Side-chain swaps in a minibinder against 6-carboxy-5,6,7,8-tetrahydropterin synthase

Target sequence: MFELKVKTRFAGAHRLTMVGQKCENLHGHNWQVEVCVKGPKLNDAGVLADFGDIKKAVRQVVDGDLDHKYLNELSVFEGMQPTSERIAVYIARQVQALLDENLPEKLQVSRVMAWESEDACAIYYPD

Starting binder: QSLKEALNEFMEMDDFSDEQLENIAEKLKEAKKEMPGIEKPLQHLEDMIELYFRDKKEGPDDALSKDDPLKILKNSAKKVLKKMAQ

Folding the sequences together gives this model.
């Protein structure tokens, strides 16, 4: 079993209402995103997959759907608060779909980390 | 000046004024009453105007550049224009 990790970032805003708080928290963040993919088999070049192909899939989701967005207005988050946890779930699901659609290798998104600051992240483990 | 005209003007300018954005915010309050079918997009744009002025006064959150709040604001304005055209 092998695992690859790629990193990217996006800038965005969200408004969250925490339990017991009077005020909503409207904040902009520079989210750092780490996406890990796993699989059991190396290809003929001796790699699990091309890092460039994984980065392309991740950038398509992050740059296309999330970057410079007010996340609360995105339909994918309709009826829910766009927490870093839910951002990680969204990225995992969309990246998995792109990997399944576009790459010959059998790859599974193993985890996504969404860092909303340098010292706090949410981690989603698909399974 | 209509909300649609004010938003289109804002989207095409690099050197807009704070007064223009304050005028848009006033028009958004009225538009929410006149167009209840798009109240949520209008409110979202008001939120981004709020964030823009707060970040201008206090600096943007985290490691955002000073241009990031403006880019987010313009993307929200574009979404309102799209909804108004439907």
């Amino acid at each position: 079993m092998f695992e690859l990790k790629v990193k990217t970032r996006f800038a965005g805003a969200h408004r969250l209402t925490m339990v017991g708080q009077k005020c909503e928290n409207l904040h902009g963040h520079n989210w750092q995103v780490e996406v890990c993919v796993k699989g059991p088999k190396l290809n003929d070049a001796g790699v699990l997959a091309d890092f460039g192909d994984i980065k392309k899939a991740v950038r398509q989701v992050v740059d296309g759907d999330l970057d410079h967005k007010y996340l609360n207005e995105l339909s994918v988050f309709e009826g829910m608060q766009p927490t870093s946890e839910r951002i990680a779930v969204y990225i995992a699901r969309q990246v998995q779909a792109l990997l399944d659609e576009n790459l010959p290798e059998k790859l599974q998104v193993s985890r996504v980390m969404a860092w909303e600051s340098e010292d706090a992240c949410a981690i989603y483990y698909p399974d | 000046q209509s909300l649609k005209e004010a938003l289109n003007e804002f989207m095409e300018m690099d050197d807009f004024s704070d007064e223009q954005l304050e005028n848009i915010a006033e028009k958004l309050k009225e538009a929410k009453k006149e167009m209840p079918g798009i109240e949520k997009p209008l409110q979202h744009l008001e939120d981004m105007i709020e964030l823009y002025f707060r970040d201008k006064k206090e600096g943007p959150d985290d490691a955002l550049s000073k241009d990031d709040p403006l880019k987010i604001l313009k993307n929200s304005a574009k979404k309102v224009l799209k909804k108004m055209a439907q």

All structures and outcomes here are computed predictions, and none has been confirmed by experiment.

1. Q: With the starting binder as the reference, meaning the best design so far, what do the swaps D61R and S76N do? A: They are predicted to be very damaging. In the binder's loop, D61 hydrogen-bonds to target H27 and the backbone of G28, while arginine keeps only the H27 bond. On helix 4, S76 hydrogen-bonds to target E73, but asparagine merely grazes E73 and Y70. Either lost bond could contribute.

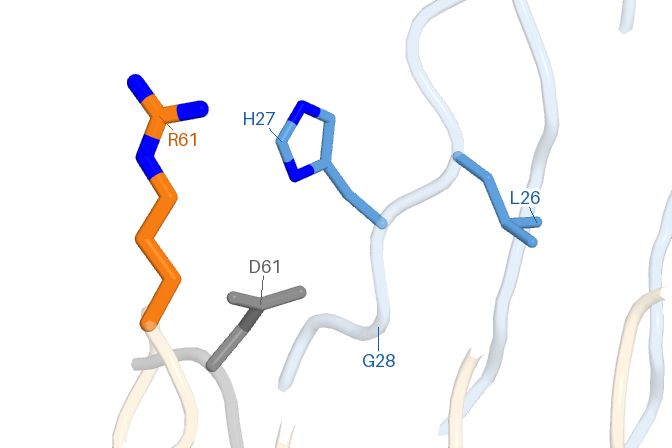
D61R beside target L26, H27 and G28, with the old side chain gray, the new one orange and target residues blue. In every panel, a dashed line is a polar contact in that particular model; the discussion ignores those that don't recur across predictions.

2. Q: How does a variant with D47A and L64R fare? A: It is expected to be a weaker binder. On helix 3, alanine still rests against target Y70 but cannot make the aspartate's hydrogen bond to it or its salt bridge with target R15. Loop residue L64 lies against target A11, G28, H29 and N30, whereas arginine sits by target R9, another positive charge. The binder also docks differently, making the causes hard to separate.

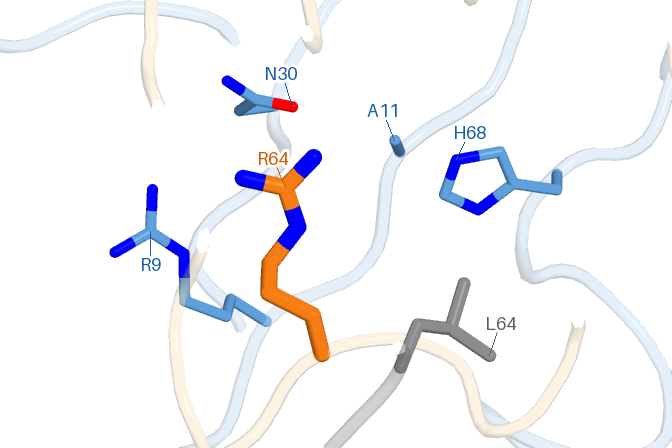
L64R with target R9, A11, N30 and H68, the old binder laid onto the new pose.

3. Q: What comes of pairing E50H with D61L? A: The pair is predicted to destabilize the complex greatly. In the reference, E50 on helix 3 forms a salt bridge with target R15, and D61 bonds to target H27 and G28. Both carboxylates disappear, which may explain the result, but the variant cannot be placed reliably enough to read new contacts.

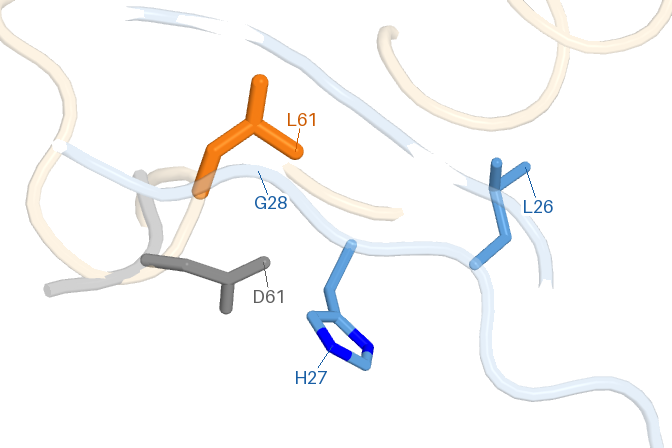
D61L beside target L26, H27 and G28.

4. Q: What about E50K with D62L? A: This variant is expected to be a much weaker binder. The salt bridge from E50 to target R15 and the hydrogen bond from loop residue D62 to target H29 both go, and neither replacement finds a lasting contact. Lysine may be repelled by R15, and a leucine side chain cannot hydrogen-bond.

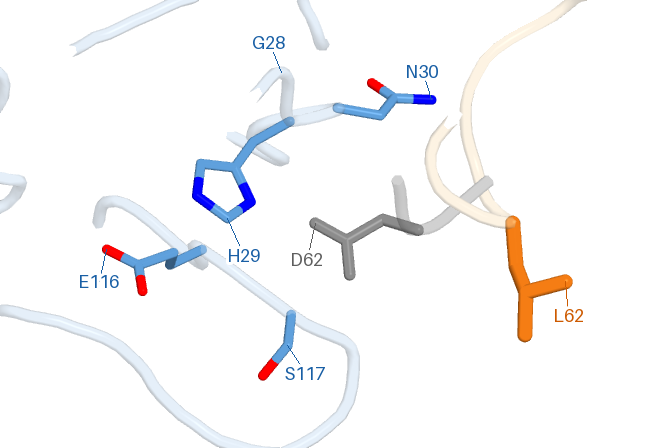
D62L with target G28, H29, N30, E116 and S117.

5. Q: How do L51G and D61E affect the design? A: They are predicted to be highly damaging. Glycine removes the side chain that meets target L26 and may also loosen helix 3. Glutamate keeps the charge of D61, but its extra length might misalign the bonds to target H27 and G28. No dependable arrangement of the two proteins emerges to check either idea.

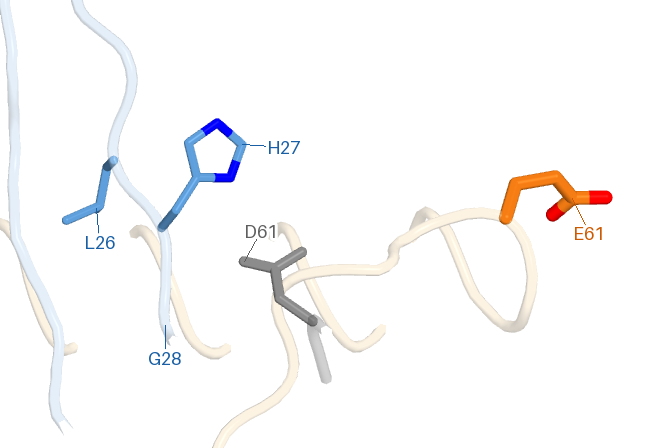
D61E near target L26, H27 and G28, the variant laid onto the reference pose.

6. Q: What happens with H44R and I72D? A: Together they are predicted to destabilize the complex severely. H44 on helix 3 lies against target Y70 and E73, and I72 on helix 4 nestles among target G12, A13, H68 and Y70. Burying a charged aspartate there would probably be costly, although the variant's placement is uncertain and the arginine may share the blame.

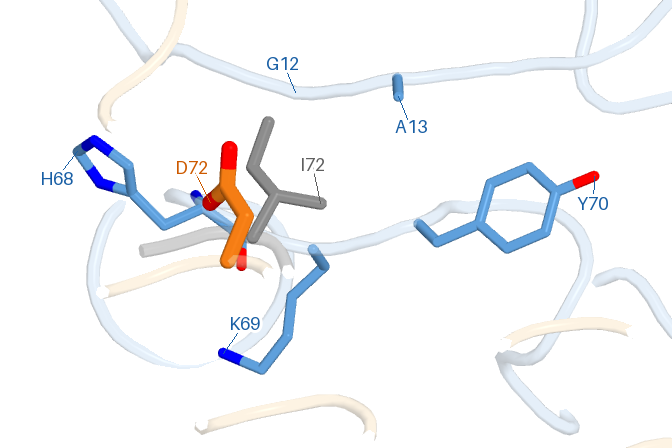
I72D among target G12, A13, H68, K69 and Y70, overlaid on the reference pose.

7. Q: What is the effect of D47Y with K79D? A: A far weaker binder is expected. Tyrosine cannot reproduce the salt bridge from D47 to target R15. K79 on helix 4 touches target E73 and bonds to its backbone, so an aspartate there could bring two negative charges together. These are inferences from the reference, since the variant has no clear docking position.

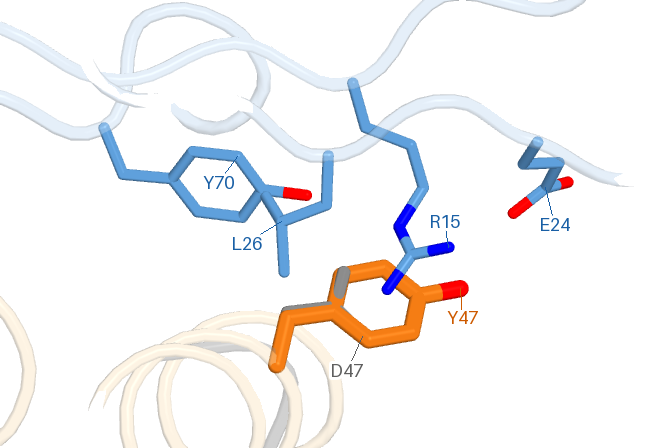
D47Y with target R15, E24, L26 and Y70, overlaid on the reference pose.

8. Q: And if D47Y comes with K79V instead? A: This too is predicted to be very damaging, and the docking is again unresolved. Valine is uncharged, so repulsion from target E73 cannot explain both results. The shared tyrosine is a natural suspect, but both variants also give up the lysine, so neither isolates it.

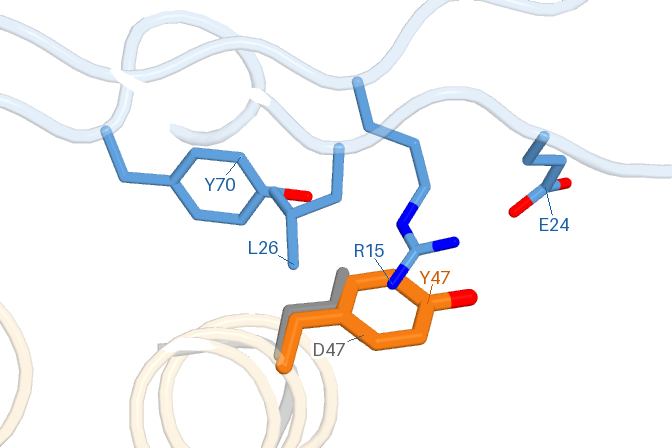
D47Y in this variant, laid onto the reference pose beside target R15, E24, L26 and Y70.

9. Q: Where do L64S and N75Y lead? A: They are predicted to destabilize the complex sharply. Serine offers little of the nonpolar surface that L64 sets against target A11 and G28 to N30. On helix 4, N75 bonds to the backbone of target H68, where tyrosine may be too bulky. The new contacts cannot be determined with confidence.

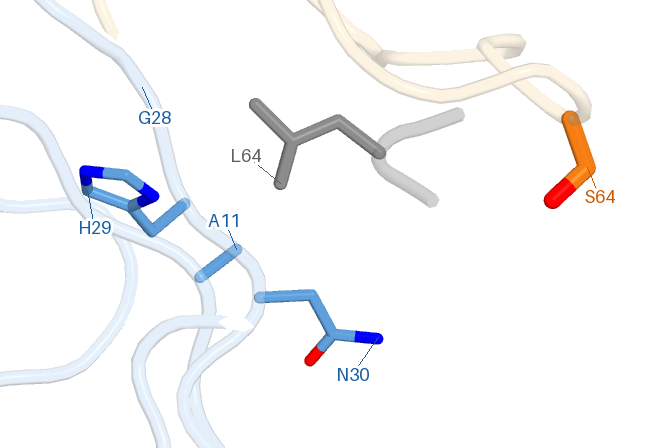
L64S with target A11, G28, H29 and N30, overlaid on the reference pose.

10. Q: How does H44S with R54N compare with the reference? A: It is expected to be a weaker binder. Serine keeps the histidine's contact with target Y70 but not with E73. On helix 3, R54 reaches the backbone of target L26, while the shorter asparagine holds no contact. Binder I72 also leaves target Y70, and binder S76 loses its bond to E73. New contacts from binder L51 to target H27 and binder D62 to target S117 apparently do not compensate.

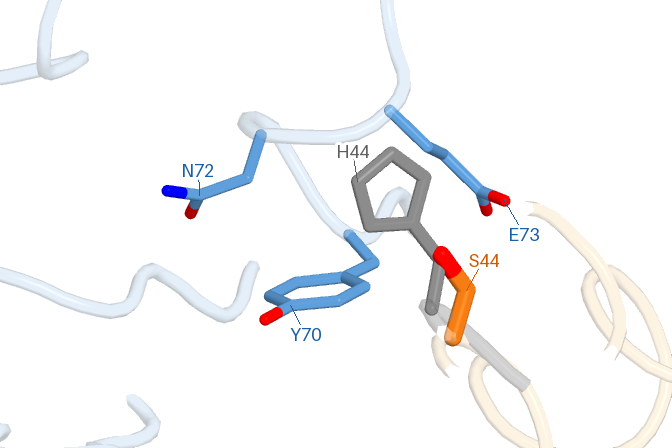
H44S beside target Y70, N72 and E73.

11. Q: What do R54H and I72L do together? A: They are predicted to be damaging. Histidine loses the bond to the backbone of target L26. Leucine stays against target G12, A13 and H68 but trades Y70 for K69. Side-chain shape may therefore matter at binder position 72, beyond being nonpolar, though the two effects cannot be separated.

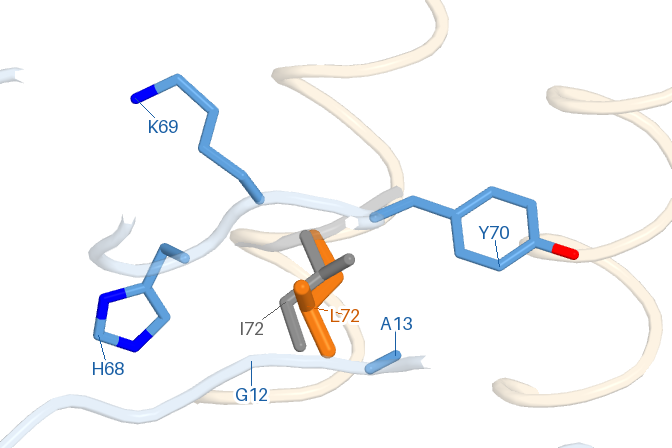
I72L among target G12, A13, H68, K69 and Y70.

12. Q: What follows from N23E and M48I? A: The pair is predicted to be advantageous, and this variant becomes the reference. Position 23 on helix 2 has no lasting target contact before or after. On helix 3, isoleucine keeps the methionine's contact with target Y70 but drops A13, and binder K79 loses its bond to the backbone of target E73. These contacts do not explain the gain.

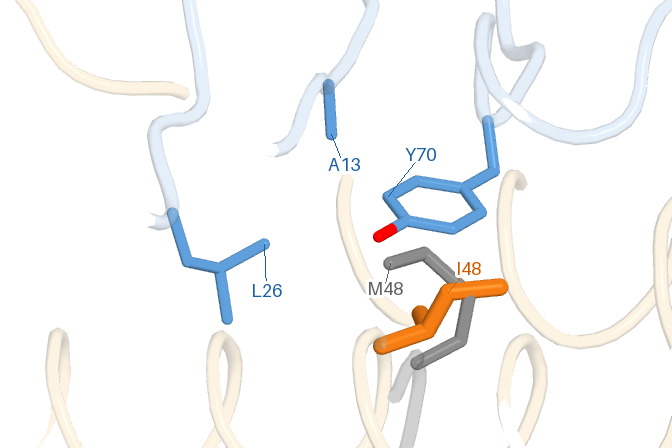
M48I with target A13, L26 and Y70.

13. Q: How does the new reference respond to D47F and I48F? A: The variant is expected to be a much weaker binder. Phenylalanine can make neither the salt bridge from D47 to target R15 nor its hydrogen bond to target Y70. Two adjacent rings may also crowd Y70, which I48 touches, but no reliable bound arrangement is available to show this.

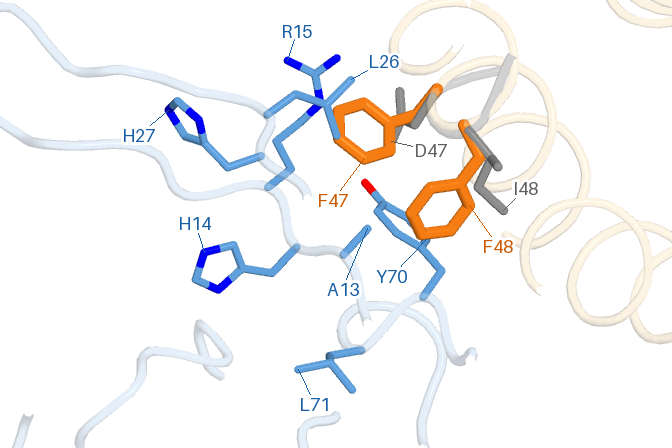
D47F and I48F with target A13, H14, R15, L26, H27, Y70 and L71, overlaid on the reference pose.

14. Q: What happens with P41A and P69Y? A: They are predicted to stabilize the complex, and both are carried into the reference. Neither position steadily touches the target before or after. Elsewhere, binder N75 gains a contact with target K69, while binder A63, L64 and I72 lose contacts with target N30, A11 and K69, respectively. Removing prolines may let helices 3 and 4 settle differently, but the contacts give no clear explanation.

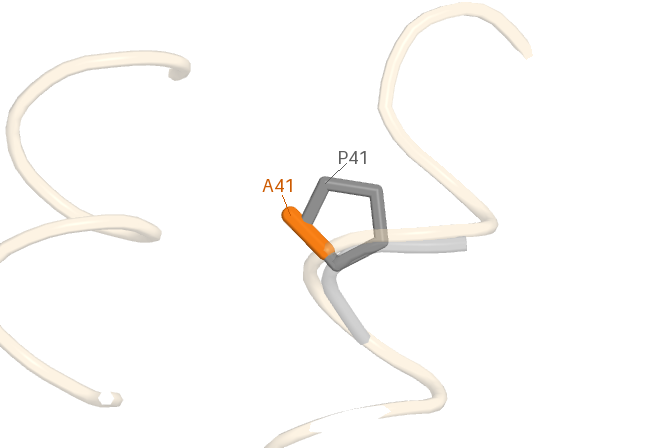
P41A, with no target residue close enough to be drawn.

15. Q: What about R54L with K71R? A: These swaps are predicted to be tolerated, with about the same result, so the reference stays. R54 now bonds to the backbones of target C23 and L26, whereas leucine only brushes L26. On helix 4, arginine keeps the lysine's contact with target H68 and adds a salt bridge to target D67. Binder K79 also regains its backbone bond with target E73, so gains may offset losses.

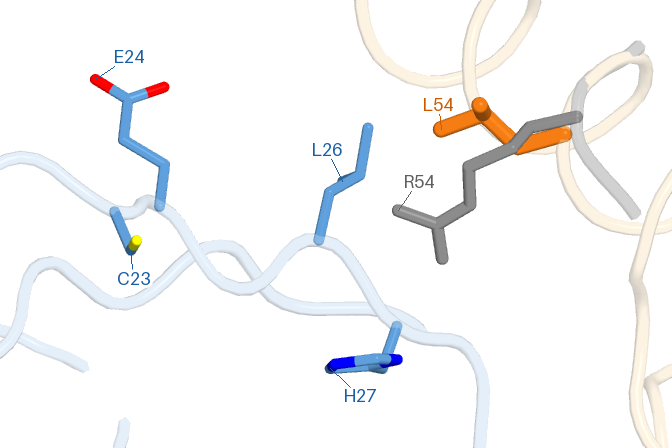
R54L beside target C23, E24, L26 and H27.

16. Q: And R54L with I72K? A: This combination is predicted to be severely damaging. Since R54L is tolerated alongside K71R, suspicion falls on the lysine, which would put a charge where I72 fits against target G12, H68 and Y70. That agrees with the I72D variant, although the docking is uncertain and any compensation from K71R is absent.

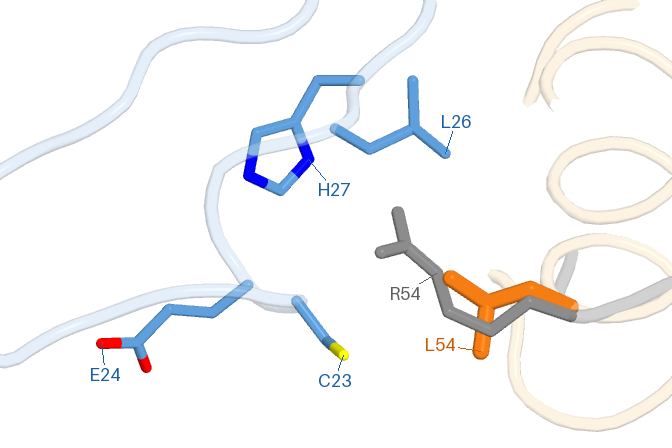
R54L with target C23, E24, L26 and H27, overlaid on the reference pose.

17. Q: What is the result of D47E and N75S? A: They are predicted to be tolerated, with little overall change, and are not carried forward. Glutamate preserves the salt bridge to target R15 and the hydrogen bond to target Y70, suggesting that either acid suits this site. Serine loses the asparagine's bond to the backbone of target H68 and only skims that region, and binder E50 loses its own bridge to R15, without evident net cost.

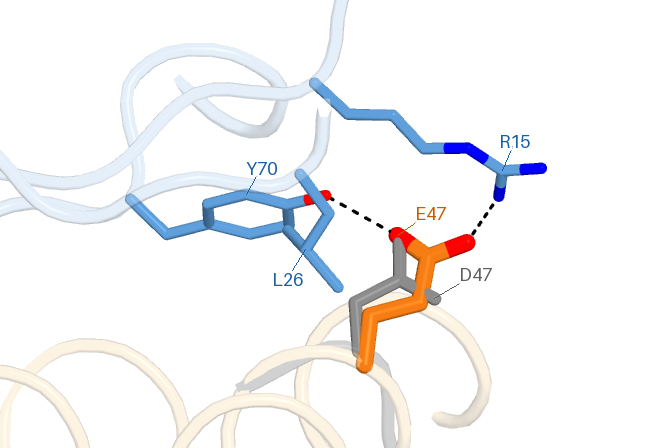
D47E beside target R15, L26 and Y70.

The best design overall is variant 14, which carries N23E, P41A, M48I and P69Y. It is expected to be a much stronger binder than the start, and its interface is predicted with confidence.

Final binder: QSLKEALNEFMEMDDFSDEQLEEIAEKLKEAKKEMPGIEKALQHLEDIIELYFRDKKEGPDDALSKDDYLKILKNSAKKVLKKMAQ

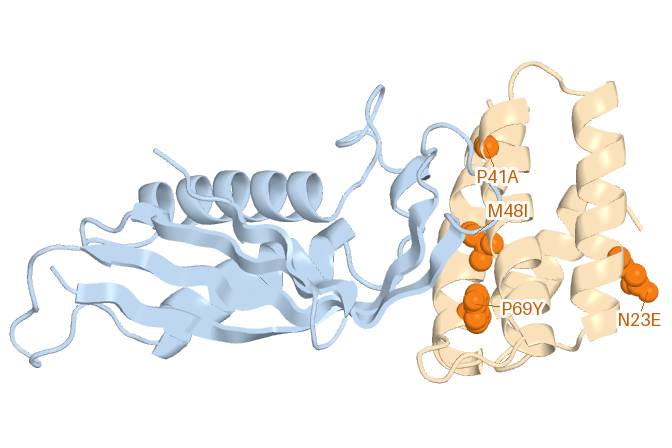
The whole final complex, target pale blue and binder pale orange, with side chains that differ from the start as orange spheres.

On binder helix 3, the predictions favor an acid at position 47 to engage target R15 and Y70, with H44 and a nonpolar I48 also against Y70. Binder E50 pairs with target R15, K40 pairs with target E78, and nonpolar L51 covers target L26 and H27. Binder R54 reaches the target backbone, though its loss is tolerated alongside K71R.

On helix 4, they favor isoleucine at 72 against target G12, H68 and Y70, surrounded by polar residues: D68, K71 and N75 at target H68, and S76 and K79 at target E73. In the binder's loop, nonpolar L64 rests on target G28 and H29. Away from the interface, replacing prolines 41 and 69 together is also favored.

Because every variant carries two swaps, advice on single positions remains an inference. The predictions argue against a charge at binder position 72, alanine or an aromatic ring at 47, and a polar or charged residue at 64. They also suggest caution with binder D61 and D62: neither holds a steady contact in the final complex, yet every variant that changes one is predicted to be much weaker.